Client: What is the starting design, and how does it sit?

The target, a nuclear transport factor 2 family protein from Hanstruepera: MTRILLLVAIIISSTAIGQTDETKNVQAAIDTFFEGFHKGDTVLMKTVMMGKFPTQSTYRNKEGKDIIQTGDSNDLLQAIAKRTADQKWDERLLDYVIKVDGNMASAWTPYEFWFNGNFSHCGVNSFQLFHDNGQWKIVYLIDSRRRSDCEANKG

The starting minibinder: GDEEEAAEELVRAALEAADSYAGSFPFGADVGILQVADHIAKNGGNVSLEDIKELAKEYGDFDEEEAEKVAKALMKARRELQ

Co-folded model of the target and the binder:
Amino acid sequence: MTRILLLVAIIISSTAIGQTDETKNVQAAIDTFFEGFHKGDTVLMKTVMMGKFPTQSTYRNKEGKDIIQTGDSNDLLQAIAKRTADQKWDERLLDYVIKVDGNMASAWTPYEFWFNGNFSHCGVNSFQLFHDNGQWKIVYLIDSRRRSDCEANKG
Amino acid sequence: GDEEEAAEELVRAALEAADSYAGSFPFGADVGILQVADHIAKNGGNVSLEDIKELAKEYGDFDEEEAEKVAKALMKARRELQ
């Protein structure tokens, strides 16, 4: 009995080791982007951004109409640059679902946004990334936004 | 204490005001409303309606009409919390 249990443990360990490093590298790029976002460090954010790229946000307005707004990554960087240190922007990523195909990746990150410890909204970020000379960089971002049906609202 | 509780209530009122104008504001303006509410909470009764309008334009890139709507909503919320 004891020898059989040891063999099962070894097999389980072997399967865990086989996970792709590129998934972890894509996640690290996302984490670097949000480290800069949280600190107000636009220089750090730019290290994982592929120049200027389109950004979009979707939501449902008070009349019940589905809306999409388009800007670019410079609009985001400018908003972050205006932030003072006593205004704590806290985007909390609840999960990462990452797919990698060669030099392209997609990351689906459900999130909550908190301001100075107060819940603001939730949604999902959808990132597209490109592997640029050994580094993953964001080339597109669209998010959804809502204030209801969020984990923070459920108490 | 009491100052922290009042600040939390003003931020909640700011979120309700943002919901009232959802889809009427520029990208990222909902966070701009929170920044204005934070300023009001920290500076109390020394913040005029005109000060709030100017802050709304700065933080949220609101135009004059939008900034006035936001400022009036936040001033109303401030009065109701006192």

Consultant: Binder helix 2 lies against the target's W89, F113 and F115. Helix 1 reaches target N118, S120 and R147, while helix 3 and a loop meet K82. All structures and outcomes here are computed predictions, untested by experiment. Each trial is compared with the reference, the best design so far.

Client: The first trial combines L34I and Y59W. Binder L34, in helix 2, rests on target F115, and binder Y59, in helix 3, grazes K82 and Q87. Would the complex be more or less stable?

Consultant: Less stable, as predicted. The variant has no reliable placement, and either edit could be responsible.

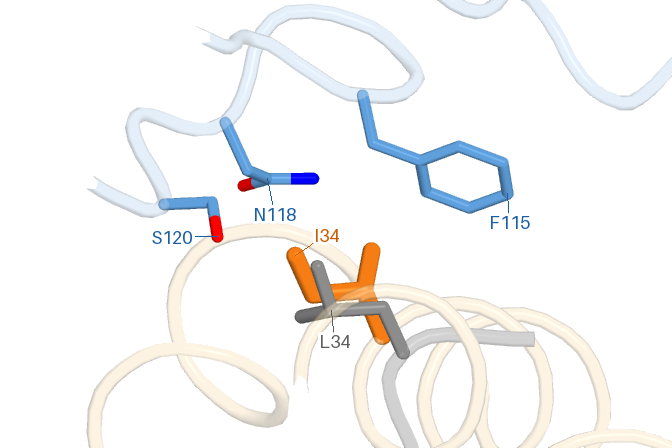
L34I beside target F115, N118 and S120, with the old side chain gray, the new one orange and target residues blue. Only one of the repeated predictions is pictured each time, with dashes for its possible hydrogen bonds; the discussion ignores those that don't recur across predictions.

Client: L34H alone replaces that same leucine against target F115. Does this variant lose affinity?

Consultant: Yes, predicted affinity is lost. Its binding geometry is uncertain, but a polar ring probably makes a poorer partner for F115 than leucine's flexible hydrocarbon.

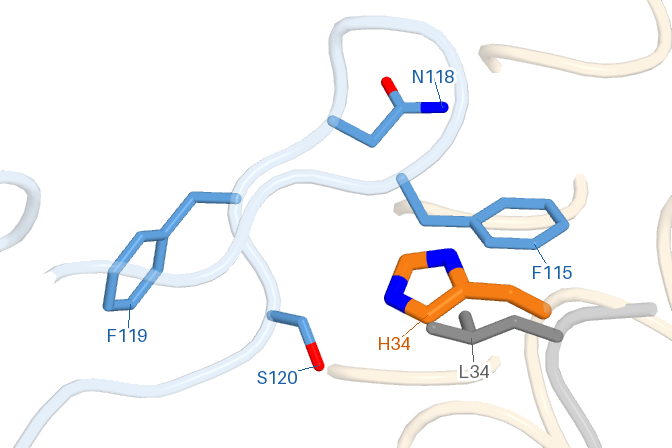
L34H with target F115, N118, F119 and S120.

Client: Next come A18I, S24N and L34I. Binder A18 brushes target R147, loop residue S24 has no lasting contact, and L34 meets F115. Is the effect positive, negative or null?

Consultant: Negative for predicted affinity. No dependable arrangement emerges. Every variant so far replaces L34, which makes it a suspect.

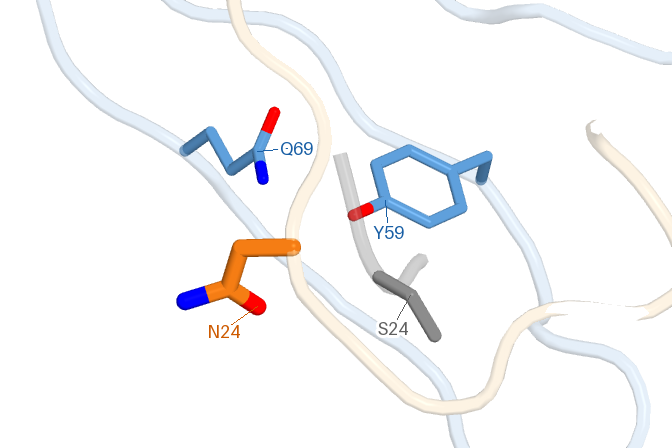
S24N overlaid on the reference pose, near target Y59 and Q69.

Client: What about V11F, F25L and D30E? Binder V11, in helix 1, lies against target N118, loop residue F25 skims Q69, and D30, in helix 2, forms a salt bridge with R145. Which way does binding go?

Consultant: Upward in the prediction, so this becomes the reference. F11 adds target F115 to its N118 contact, while L25 has no persistent partner. E30 bridges both R145 and R147 and hydrogen-bonds to S120 and H121. Glutamate's extra reach plausibly suits the arginines, though the edits share the credit.

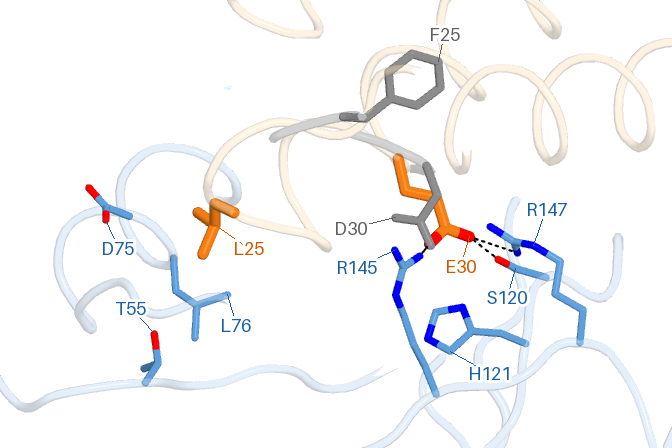
D30E and F25L, with target residues including L76, S120, H121, R145 and R147.

Client: Now F27K, V31I and Q35T, all in helix 2. Binder F27 leans on target L76, V31 nestles against W89, F113 and F115, and Q35 hydrogen-bonds to Q87 and touches F115. What is the impact on binding strength?

Consultant: Predicted strength is about the same, and the reference stays. K27 only grazes target T55, S57 and R145. I31 and T35 both lose F115, T35 touches Q87 without the hydrogen bond, and binder E30 loses its R145 bridge. The contacts don't explain why this costs so little.

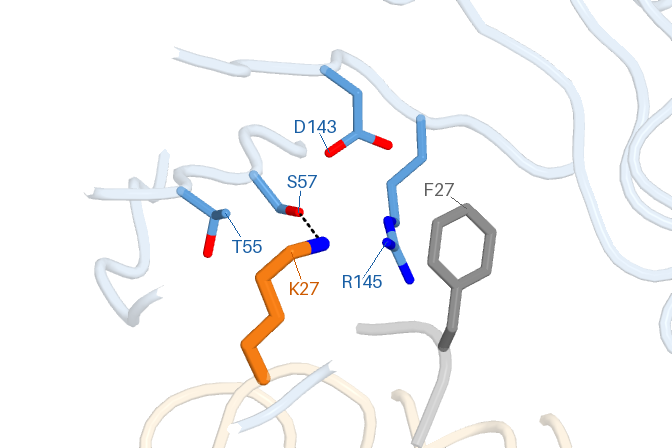
F27K near target T55, S57, D143 and R145, with the old binder overlaid on the new pose.

Client: Take L15D, L34Y and D38Y. Binder L15, in helix 1, lies on target S120 and R147, and L34 on F115. D38, in helix 2, hydrogen-bonds to N116 but sits near the like-charged D86. Is the complex more or less stable?

Consultant: Far less stable, by prediction, with no trustworthy placement. Any relief of the repulsion from target D86 is probably outweighed by disturbed packing or the loss of the N116 bond.

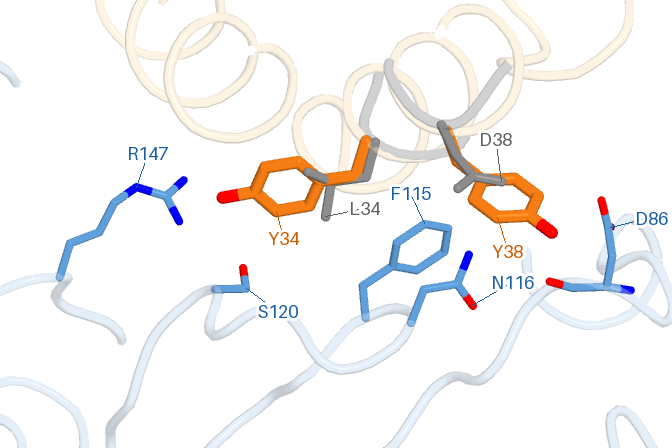
D38Y and L34Y overlaid on the reference pose, with target D86, F115, N116, S120 and R147.

Client: Does L15D alone, replacing the leucine on target S120 and R147, lose affinity?

Consultant: Yes, modelled affinity drops, and the pose is unresolved. An acid beside an arginine sounds attractive, but leucine probably covers the hydrocarbon part of R147, which short, charged aspartate cannot do.

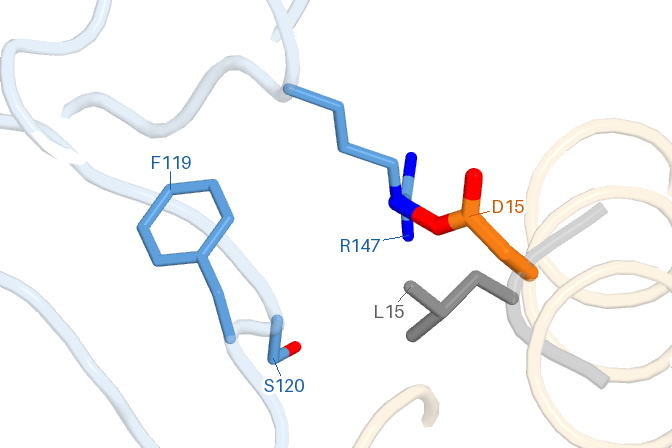
L15D with target F119, S120 and R147.

Client: Consider F27W, E30Y and K42N, in helix 2. Binder F27 touches target L76, E30 bonds with S120, H121, R145 and R147, and K42 pairs with D86. Is the effect positive, negative or null?

Consultant: Negative for computed affinity, and the binder's position is unclear. Removing the charges behind those salt bridges is a plausible cause, though tryptophan's bulk may also matter.

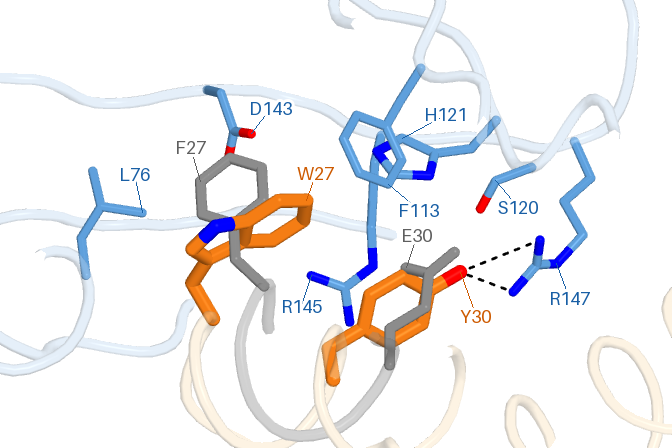
F27W and E30Y, with target residues including L76, F113, H121, R145 and R147.

Client: L34I now comes alone, again at the contact with target F115. In which direction does it push binding?

Consultant: Downward, the prediction says, without a settled pose. Isoleucine is as hydrophobic as leucine but branches nearer the backbone, so shape seems to matter. That fits the setbacks with histidine and tyrosine too.

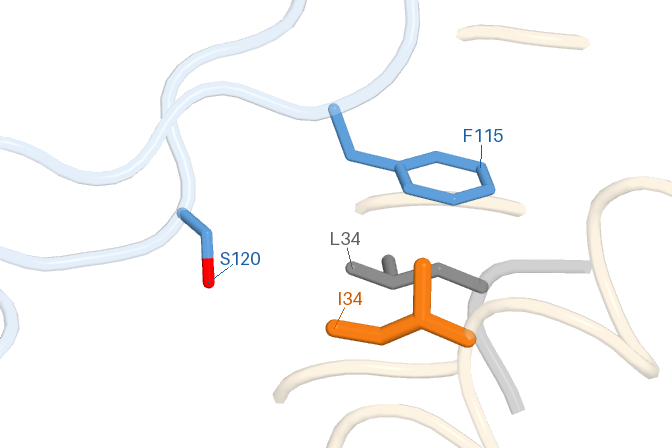
L34I with target F115 and S120.

Client: Next are F11H and P26S. Binder F11 contacts target F115 and N118, and loop residue P26 lightly touches S57, Q69 and R145. What happens to binding strength?

Consultant: Predicted strength increases, and both edits enter the reference. H11 gives up target F115, keeps N118 and hydrogen-bonds to the F119 backbone. S26 brushes Q69, and binder S24 now settles against that residue. Histidine may suit the exposed strand backbone, and serine may free the loop, but neither is isolated.

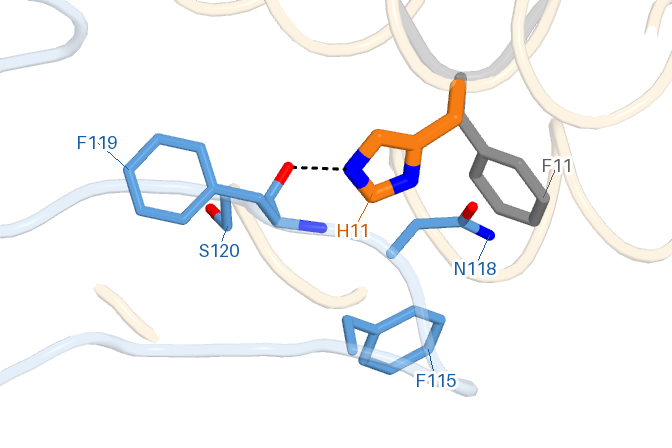
F11H with target F115, N118, F119 and S120.

Client: Then H11V, S24N and E58I. Binder H11 holds target N118 and the F119 backbone, S24 lies against Q69, and E58, in helix 3, grazes K82. Would the complex be more or less stable?

Consultant: Much less stable in the model. V11 merely skims target F119, N24 skims Q69, and I58 finds no regular partner, although binder L25 gains a backbone hydrogen bond to Q69. Valine's side chain cannot hydrogen-bond, which may contribute, but all the edited positions loosen together.

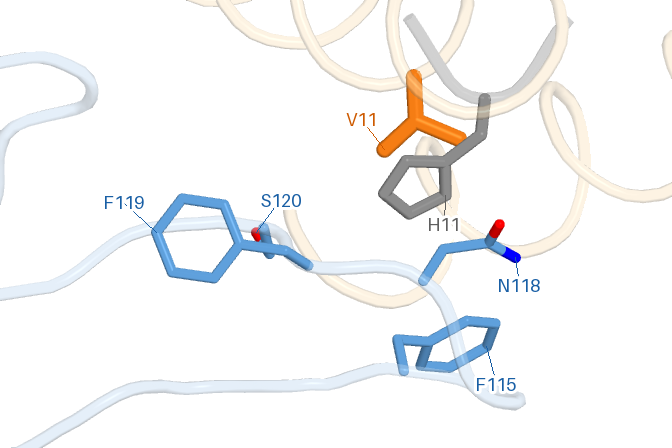
H11V with target F115, N118, F119 and S120.

Client: E30S replaces the glutamate that hydrogen-bonds to target S120 and bridges R145 and R147. Does it lose affinity?

Consultant: Yes, the predicted loss is large, and no convincing placement remains. Serine is short and neutral, so it presumably cannot hold the arginines. Both acids tried here form salt bridges, while the variants with serine or tyrosine fare worse.

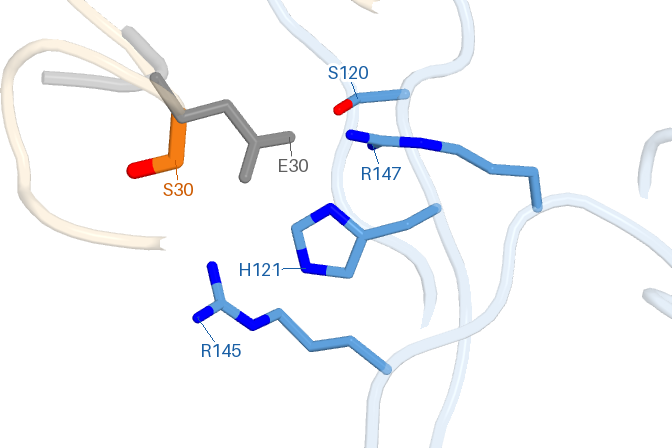
E30S overlaid on the reference pose, with target S120, H121, R145 and R147.

Client: E58Y changes the helix 3 glutamate that just brushes target K82. Is the effect positive, negative or null?

Consultant: Strongly positive for predicted affinity, making this the reference. Y58 lies against K82 and forms a backbone hydrogen bond with it. A broad ring probably covers lysine's hydrocarbon stem better than glutamate or isoleucine does.

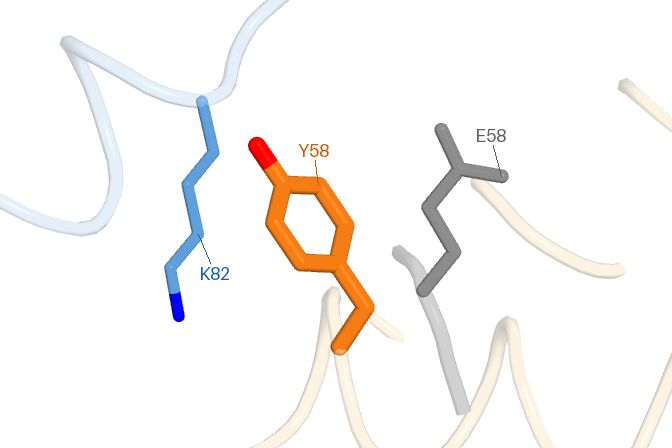
E58Y with target K82.

Client: V31I now comes alone, at the valine tucked against target W89, F113 and F115. Which way does it push binding?

Consultant: Downward, as modelled. I31 keeps those partners, but binder D19 loses its backbone bond to target K62 and its packing on R147, and S24 leaves Q69. New contacts, from binder S26 to Q69, F27 to A79 and E30 to S120, apparently don't compensate. The extra carbon may shift the binder, a cost that the earlier combination could have masked.

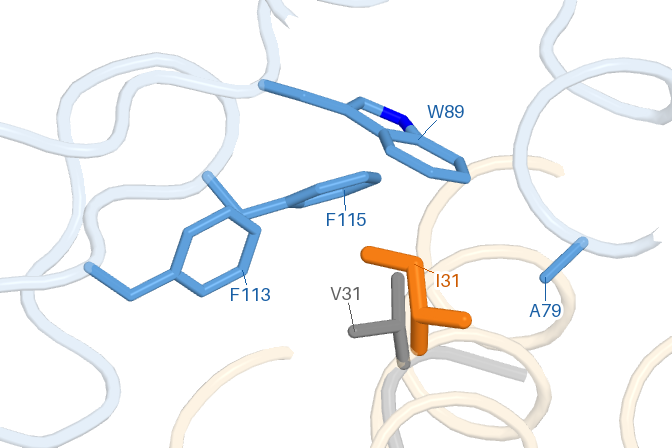
V31I with target A79, W89, F113 and F115.

Client: What of L25F and Q35T? Binder L25 makes backbone hydrogen bonds to target Y59 and R145, while Q35 hydrogen-bonds to Q87 and touches F115. What is the impact on binding strength?

Consultant: Predicted strength decreases. F25 keeps those bonds and adds packing against target Y59, H121, R145 and R147, and binder E30 gains a bond to S120. However, T35 loses F115 and the Q87 hydrogen bond, while binder D19, S26 and F27 let go of K62, Q69 and H121, respectively. The ring may displace its neighbours. Threonine's short reach could also matter, though it is tolerated in an earlier combination.

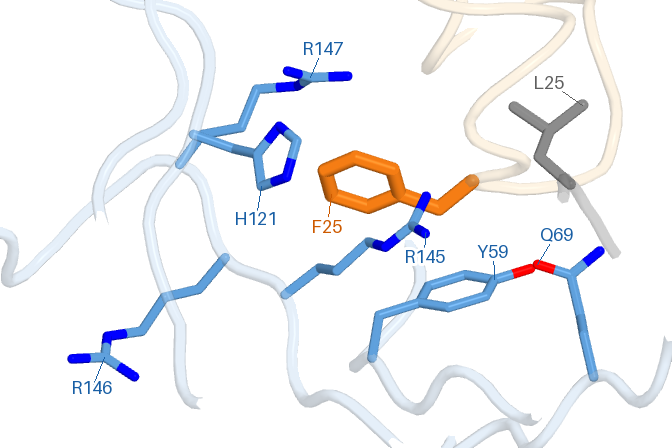
L25F with target Y59, Q69, H121, R145, R146 and R147.

Client: Now H11F, S20N and Y59W. Binder H11 engages target N118 and the F119 backbone, S20 in helix 1 grazes K62, and binder Y59 skims K82, T84 and Q87. Is the complex more or less stable?

Consultant: Less stable, by prediction. F11 trades the F119 bond for contact with F115, N20 still grazes K62, and W59 rests on K82 and bonds to its backbone. The binder's S24, L25 and F27 form new contacts, but D19 and G23 lose backbone bonds to target K62 and Y59. Those lost hydrogen bonds may outweigh the added packing, though no single edit can be blamed.

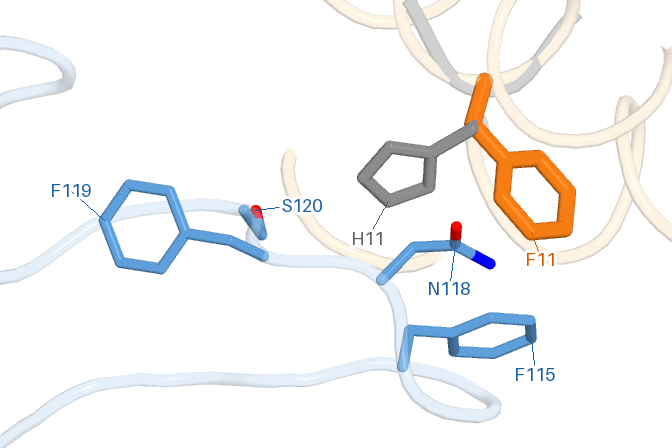
H11F with target F115, N118, F119 and S120.

Client: Which design is best overall?

Consultant: The reference from the E58Y trial. It carries V11H, F25L, P26S, D30E and E58Y, has a confidently modelled interface, and is predicted to bind far better than the start.

Its sequence: GDEEEAAEELHRAALEAADSYAGSLSFGAEVGILQVADHIAKNGGNVSLEDIKELAKYYGDFDEEEAEKVAKALMKARRELQ

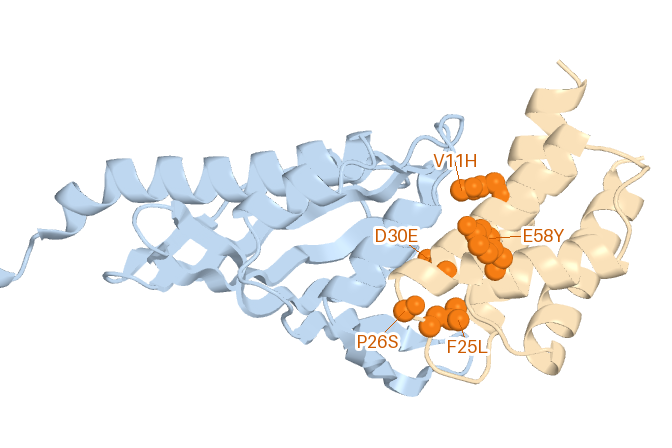
The whole final complex, with the target pale blue, the binder pale orange and side chains that differ from the start as orange spheres.

Client: So what does this target want from a binder?

Consultant: The predictions favor closely fitted hydrophobic side chains on the target's aromatic patch: leucine at binder position 34 against F115, and valine at 31 against W89, F113 and F115. Nearby, they favor glutamate at 30 for target R145 and R147, leucine at 15 over S120 and R147, and tyrosine at 58 along K82. Single edits support each choice.

Histidine at binder 11, bonding to the target's F119 backbone, is favored only on evidence from combined edits. The best design also keeps binder F27 among the target's hydrophobic residues, Q35 on Q87, K42 paired with D86, and loop backbone bonds to target Y59 and R145.

The predictions argue against reshaping L34, enlarging V31, putting an acid at 15 or removing the charge at 30. Extra bulk also deserves caution where it comes with lost backbone hydrogen bonds.